# Designing a minibinder for a CO dehydrogenase flavoprotein domain

The binder covers an alanine-rich β-sheet surface, its exposed edge strand, and the neighbouring helix and loops. This surface belongs to the target, a CO dehydrogenase flavoprotein C-terminal domain-containing protein from Actinomycetes.

Target sequence: MRDRQSYQFALASAAVALDIVAGTIRGARVAVGGVATVPWRLPAVERELQGRPIDAGLFRRAGELSVAGAQPLRENGFKVELLQRTVERQLATVAAMP

Starting binder, 64 residues: PRRRWRVAIETIVPNPDGPGFGDIEREEIPVVDIDLDDEEEEDKLLKLAEKYQEQVLRRFLREQ

Structure prediction before any mutation:
């Protein structure tokens, strides 16, 4: 590390894809990762979304599920909370896309 | 008809001027026909996510 600013890189990333038919999520793909990691899919989150109507409570639960299996190191604890909120927000954003 | 996917990729970068979440960089991918039962198509989505993360990081480093 050249200096402490290397710890200020992007902290969280999420990729979300939804297939929505008549207000119901027919298909979902959710992947998360940090800058230094390859993104990975979250099949438990995808299963929770499948077949359900668009709903803010559902997206909050999906966010909680997205981090349920995480084993955070000390610095990853901050990223875990960030990822949970990012997933929740991003699901709502994607569901509202035209 | 084939599935139409609505796709978004977001990366959160630190806000150097204050506490809390930093700026959110978002790339909105147009609705496309993707067969997510096809591993090759699924892999393309993950690669796009990784590529976008790298682009956001490189922009952030240049602006320091």
């Amino acid at each position: 590390m050249r200096d402490r600013q290397s710890y200020q890189f992007a902290l969280a990333s999420a990729a979300v894809a939804l297939d929505i038919v008549a207000g119901t999520i027919r298909g979902a793909r959710v992947a998360v990762g940090g800058v230094a990691t390859v993104p990975w899919r979250l099949p438990a989150v995808e299963r929770e979304l499948q077949g359900r109507p668009i709903d803010a409570g559902l997206f909050r639960r999906a966010g909680e599920l997205s981090v349920a299996g995480a084993q955070p190191l000390r610095e990853n604890g901050f990223k875990v909370e960030l990822l949970q909120r990012t997933v929740e927000r991003q699901l709502a954003t994607v569901a509202a896309m035209p | 008809p084939r599935r139409r996917w609505r796709v978004a990729i977001e990366t959160i970068v630190p806000n150097p001027d204050g506490p809390g979440f930093g700026d959110i960089e978002r790339e909105e991918i147009p609705v496309v026909d993707i067969d997510l039962d096809d591993e090759e198509e699924e892999d393309k989505l993950l690669k796009l996510a990784e590529k976008y993360q790298e682009q956001v990081l490189r922009r952030f480093l240049r602006e320091q």

The binder's first strand extends the sheet through backbone hydrogen bonds to target Ala12, Ala14, Val16 and Leu18, while its helix lies across the sheet's face. Each design below alters the running best. All structures and binding effects come from calculation rather than experiment.

## Design 1: Ile9→Lys + Leu36→Val + Glu42→Gln

Predicted affinity falls with Ile9→Lys + Leu36→Val + Glu42→Gln, and no reliable complex emerges. Originally, Ile9 rests on target Ala15, Leu36 lies against target Arg29, and Glu42 forms a salt bridge with target Arg41. Burying lysine's charge against alanine may be costly, but the changes are not tested separately.

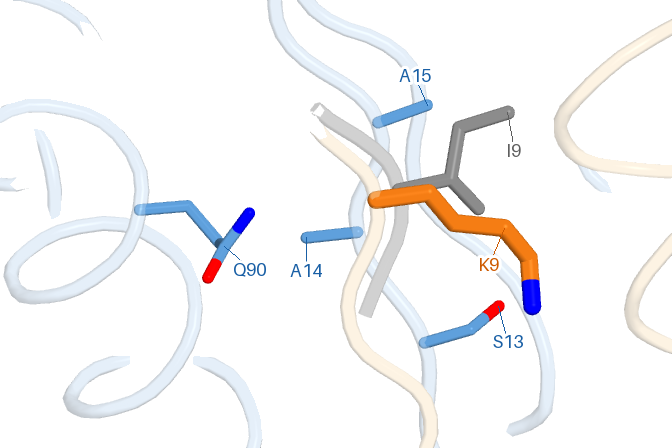
Ile9→Lys near target Ser13, Ala14 and Ala15, with the old side chain gray, the new one orange and target residues blue. The close-ups each come from a single predicted structure, whose polar contacts are dashed; the text counts only contacts that most of the models share.

## Design 2: Ile12→Leu

Ile12→Leu leaves computed binding about the same. Leucine keeps the backbone hydrogen bond to target Ala12 and the packing against target Ala12 and Leu82, but loses target Thr86. The two hydrophobic isomers seem interchangeable here, and the starting design stays.

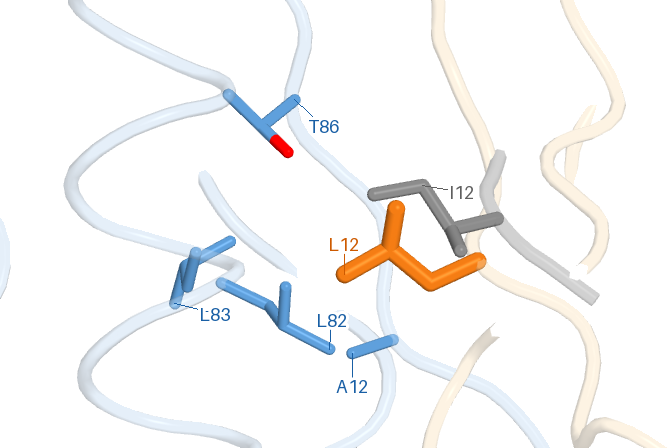
Ile12→Leu beside target Ala12, Leu82 and Thr86.

## Design 3: Arg6→Lys + Glu10→Leu + Glu28→Arg

With Arg6→Lys + Glu10→Leu + Glu28→Arg, predicted affinity holds steady. Lys6 loses target Ile20 but hydrogen-bonds to the backbone of target Met97. Leu10 gives up a salt bridge with target Arg89 and gains packing against target Thr86, while binder residue 28 shifts from target Met97 to Thr93. Gains and losses may cancel, and nothing is kept.

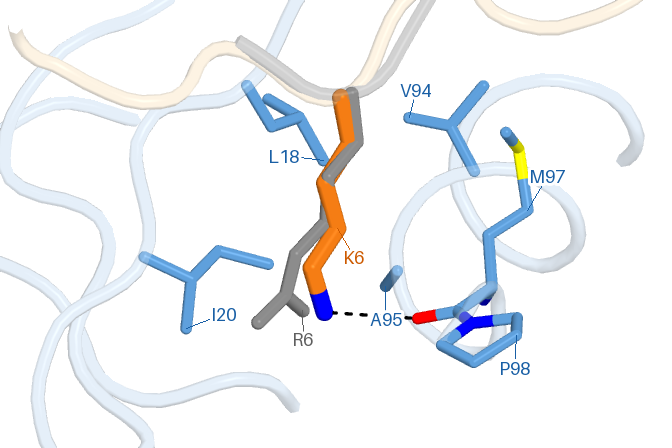
Arg6→Lys among target Leu18, Ile20 and Met97.

## Design 4: Arg6→Leu

Arg6→Leu makes the design less likely to bind, by the model, and leaves its placement uncertain. Arg6 pairs with the backbone of target Leu18 and lies along target Ile20 and Met97. Leucine could supply the same backbone bond, so the site probably prefers a long side chain with a charged tip.

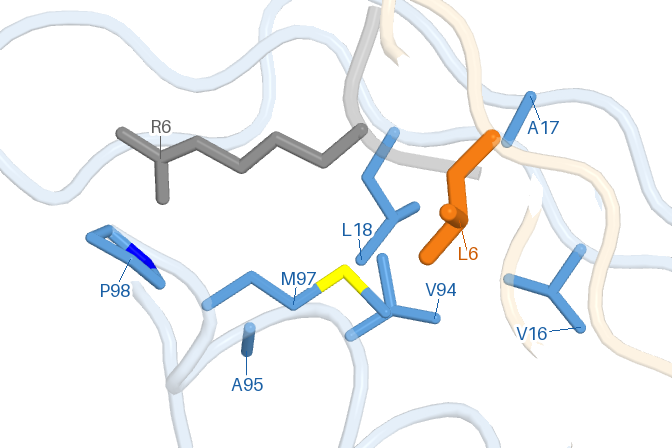
Arg6→Leu, laid onto the earlier design's pose, near target Leu18, Val94 and Met97.

## Design 5: Gln64→Asn

Computed binding hardly moves with Gln64→Asn, which is set aside. Neither amide makes lasting contact with the target from the binder's C-terminus.

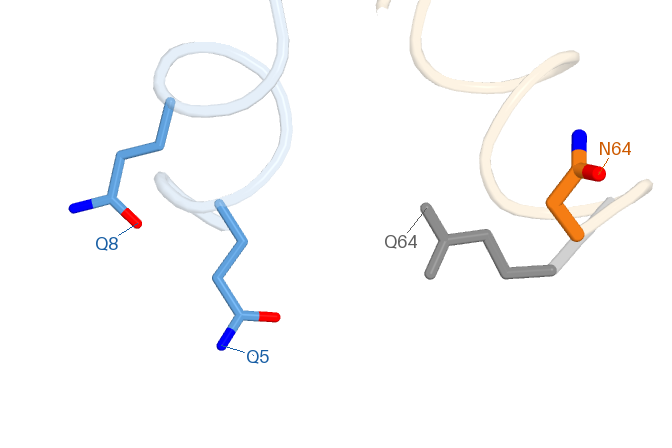
Gln64→Asn with target Gln5 and Gln8.

## Design 6: Arg3→Tyr + Ile12→Val + Gln53→His

Arg3→Tyr + Ile12→Val + Gln53→His gives much the same predicted affinity. Tyr3 loses the salt bridge to target Asp19. Val12 retains the backbone pairing and touches target Leu82 and Thr86, and His53 preserves a hydrogen bond to target Ser13 while reaching target Leu11. The salt bridge appears dispensable in this combination, which is not adopted.

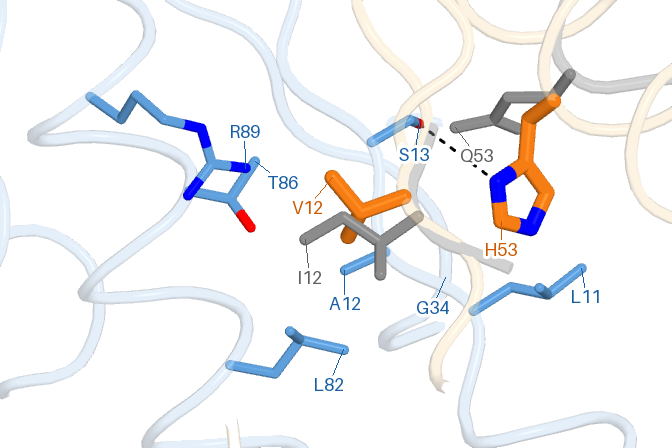
Ile12→Val + Gln53→His near target Leu11, Ser13, Leu82 and Thr86.

## Design 7: Arg3→Pro + Arg6→Lys + Glu10→Tyr

Computed binding goes down after Arg3→Pro + Arg6→Lys + Glu10→Tyr. Proline and tyrosine cannot maintain the salt bridges to target Asp19 and Arg89. Losing both may matter, but without a dependable bound structure the cause stays open.

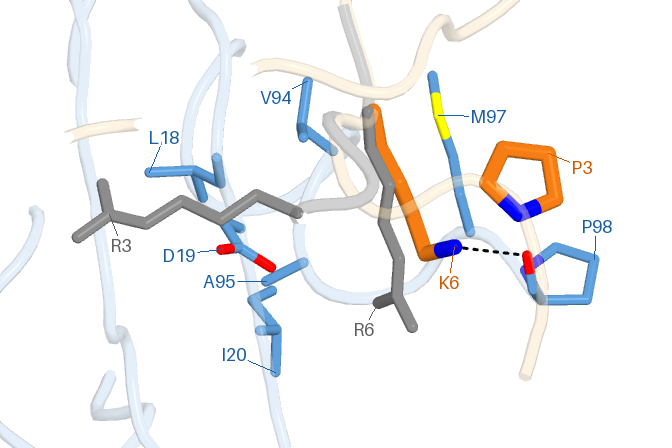
Arg3→Pro + Arg6→Lys beside target Asp19, Ile20 and Met97.

## Design 8: Gln64→His

With Gln64→His, the design is about as likely to bind, by the model. Histidine, like glutamine, finds no steady partner on the target, and the running best stands.

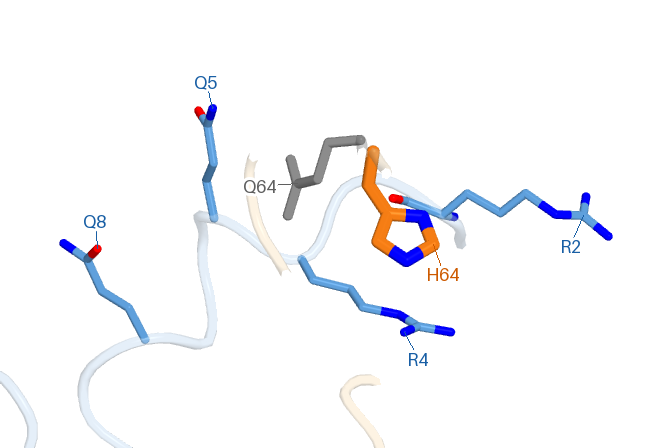
Gln64→His with target Arg2, Arg4, Gln5 and Gln8.

## Design 9: Phe21→His + Glu42→Arg + Leu45→Val

For Phe21→His + Glu42→Arg + Leu45→Val, predicted affinity falls and the binder cannot be placed with confidence. Beforehand, Phe21 leans on target Leu82 and Arg85, Glu42 pairs with target Arg41, and Leu45 grazes target Ala17 and Arg29. Repulsion between arginines could contribute, as could reduced hydrophobic surface.

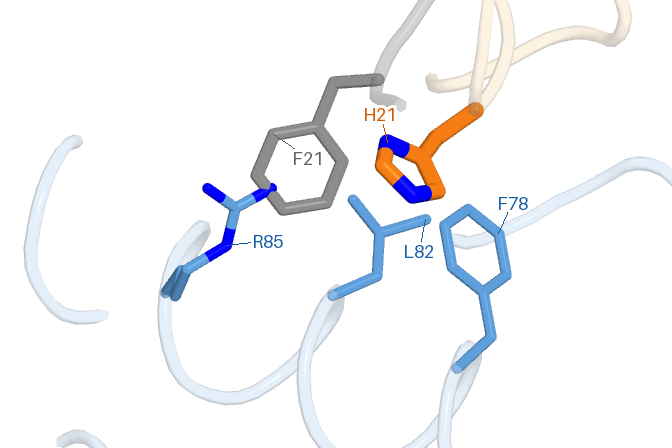
Phe21→His near target Phe78, Leu82 and Arg85.

## Design 10: Trp5→Asp + Leu46→Trp + Glu50→Phe

Trp5→Asp + Leu46→Trp + Glu50→Phe sends computed binding down, with no trustworthy docking arrangement. Trp5 spans two target strands, Ala17 to Asp19 and Gly27 to Arg29, a patch that a small, charged aspartate is unlikely to cover. Leu46 and Glu50 sit by target Pro39, where large rings might also crowd the interface.

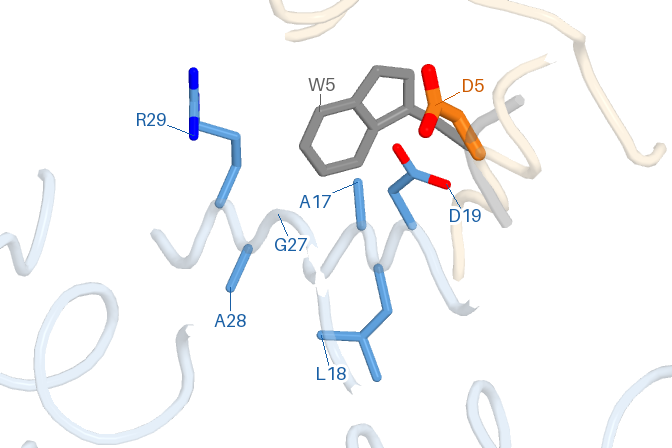
Trp5→Asp over target Ala17, Asp19, Gly27 and Arg29.

## Design 11: Ala49→Gln

Predicted affinity rises with Ala49→Gln. From the binder's helix, alanine only brushes target Ala15 and Pro39. Glutamine packs against both, reaches target Ala31, and hydrogen-bonds to target Ser13. It probably fills space left by the sheet's small side chains while giving a hydroxyl a polar partner. This design becomes the running best.

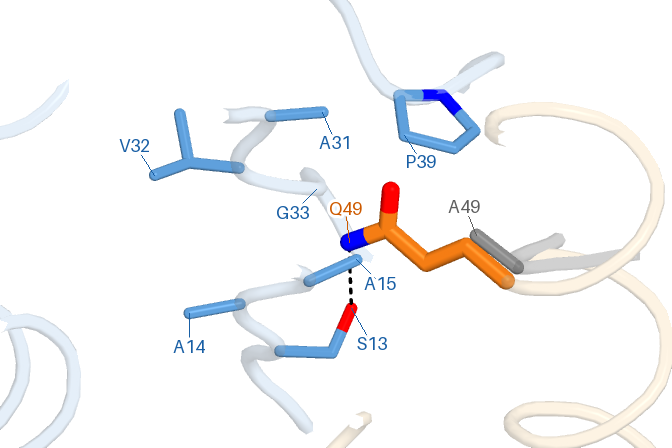
Ala49→Gln among target Ser13, Ala15, Ala31 and Pro39.

## Design 12: Glu10→Tyr + Ile12→Pro + Phe21→Ala

The variant carrying Glu10→Tyr + Ile12→Pro + Phe21→Ala is less likely to bind, by the model. Proline has no amide hydrogen, and the backbone bond to target Ala12 disappears. Ala21 loses the phenyl ring's contacts with target Phe78, Lys79 and Leu82, while Tyr10 replaces the salt bridge to target Arg89 with packing. Interrupted strand pairing is a plausible cause, though not an isolated one.

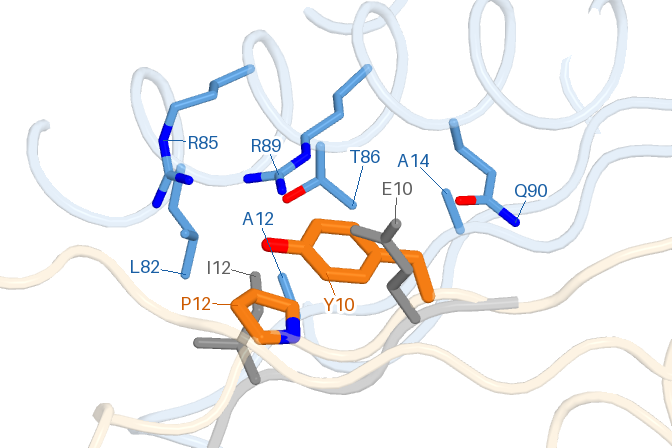
Glu10→Tyr + Ile12→Pro near target Ala12, Leu82, Thr86 and Arg89.

## Design 13: Gly20→Val

Gly20→Val has little effect on computed binding and is dropped. The loop glycine skims target Phe78, and valine makes no persistent contact, so its added hydrophobic surface apparently goes unused.

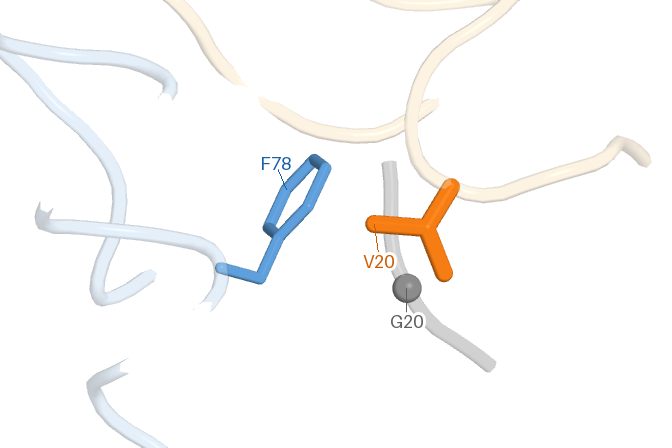
Gly20→Val with target Phe78.

## Design 14: Ile12→Lys + Pro14→Val + Glu42→Val

Computed binding goes up with Ile12→Lys + Pro14→Val + Glu42→Val. Where Pro14 simply touches target Ala10, valine forms a backbone hydrogen bond with it and packs against target Phe78 and Leu82. Glu42 has no stable contact in the running best, whereas Val42 lies against target Arg29 and Arg41. Lys12 keeps the backbone bond to target Ala12 but brings its charge near target Arg89. Longer strand pairing and added packing may outweigh that repulsion. All three changes are carried forward.

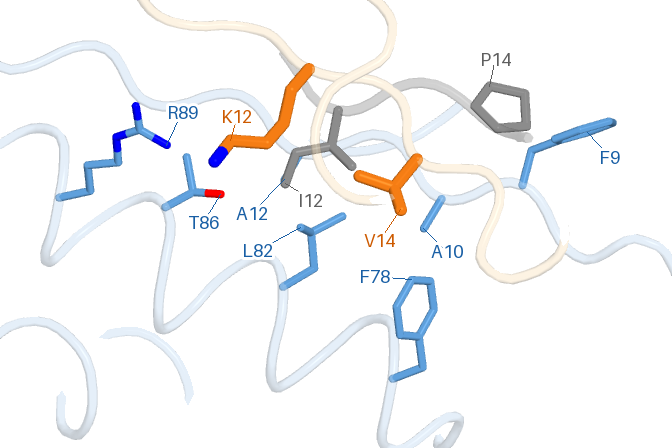
Ile12→Lys + Pro14→Val beside target Ala10, Phe78, Leu82 and Arg89.

## Design 15: Arg3→Pro + Arg4→Gln + Ala8→Glu

Predicted affinity stays level under Arg3→Pro + Arg4→Gln + Ala8→Glu, so none is retained. Pro3 forfeits the salt bridge to target Asp19, again suggesting that it is optional. Binder residue 4 remains peripheral, and Glu8 repeats alanine's backbone bonds to target Val16 and Gln90.

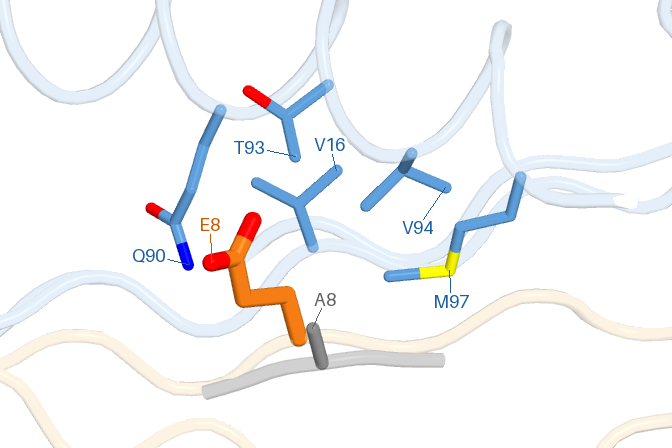
Ala8→Glu near target Val16, Gln90 and Thr93.

## Design 16: Ala8→Glu + Glu10→Tyr + Glu28→Arg

Ala8→Glu + Glu10→Tyr + Glu28→Arg makes the design more likely to bind, by the model. In the running best, Glu10 offers only a backbone bond to target Ala14. Tyrosine keeps it, adds a backbone hydrogen bond to target Ser13, and rests against target Thr86 and Gln90. Glu8 gains a side-chain hydrogen bond to that same glutamine, as does Arg28, replacing a glutamate that hardly reaches it.

Each change has appeared in earlier combinations without a predicted gain, so the benefit seems to depend on context. Together they form the new running best.

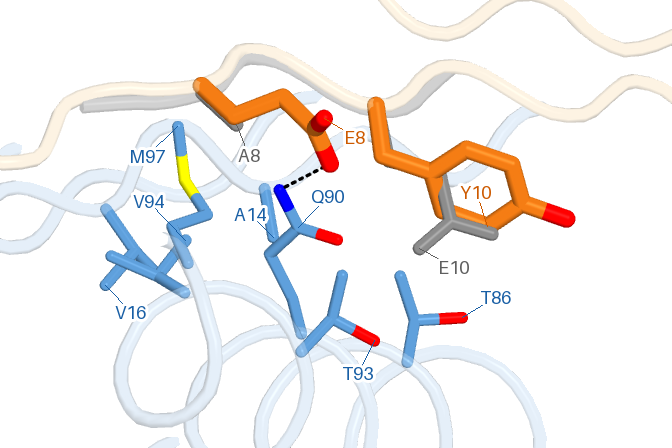
Ala8→Glu + Glu10→Tyr near target Ala14, Val16, Thr86 and Gln90.

## Design 17: Lys12→Asn

With Lys12→Asn, predicted affinity falls sharply. Asparagine preserves the backbone bond to target Ala12 and even adds contact with target Leu82, while binder Arg3 loses a hydrogen bond to the backbone of target Arg26. These contacts do not explain so large a drop. Asparagine's low preference for β-strands may play a part.

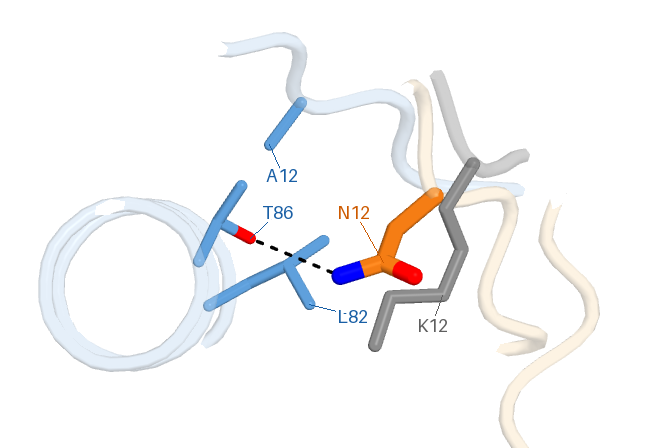
Lys12→Asn beside target Ala12, Leu82 and Thr86.

## Ala8→Glu + Glu10→Tyr + Ile12→Lys + Pro14→Val + Glu28→Arg + Glu42→Val + Ala49→Gln

Design 16, which inherits the changes of designs 11 and 14, is the overall best. Its predicted affinity is far above that of the start, and its interface is modelled with confidence.

Final sequence: PRRRWRVEIYTKVVNPDGPGFGDIERERIPVVDIDLDDEEEVDKLLKLQEKYQEQVLRRFLREQ

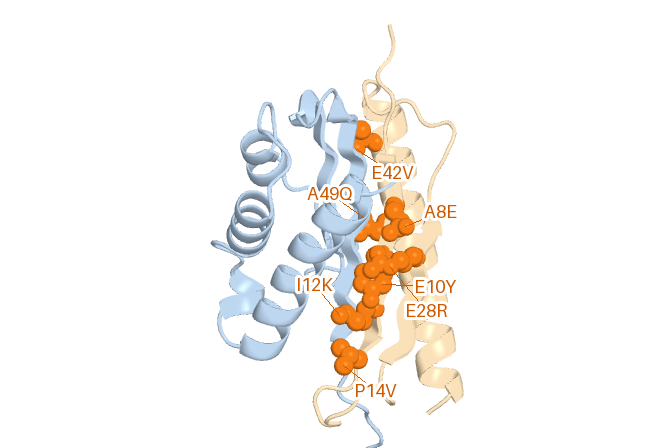
The final complex, with the target pale blue, the binder pale orange and side chains that differ from the start as orange spheres.

The predictions favor an unbroken binder strand, with positions 6, 8, 10, 12 and 14 pairing along the target's edge from Leu18 to Ala10. At one end, they favor the broad ring of binder Trp5 and a long, positive side chain at position 6. At the other, binder Val14 supplies both a backbone amide and hydrophobic packing against target Phe78 and Leu82.

Toward the target's helix, the favored combination is an aromatic residue at binder position 10 with hydrogen-bonding side chains at 8 and 28, all meeting target Gln90. Over the sheet, glutamine at binder position 49 is the best-supported single change, and valine at 42 fits against target Arg29 and Arg41.

Binder positions 3, 20 and 64 appear to offer little. The predictions argue against leucine at position 6 and especially asparagine at 12. Less certainly, because other changes accompany them, they also disfavor proline at 12, lysine at 9, arginine at 42 and aspartate in place of Trp5.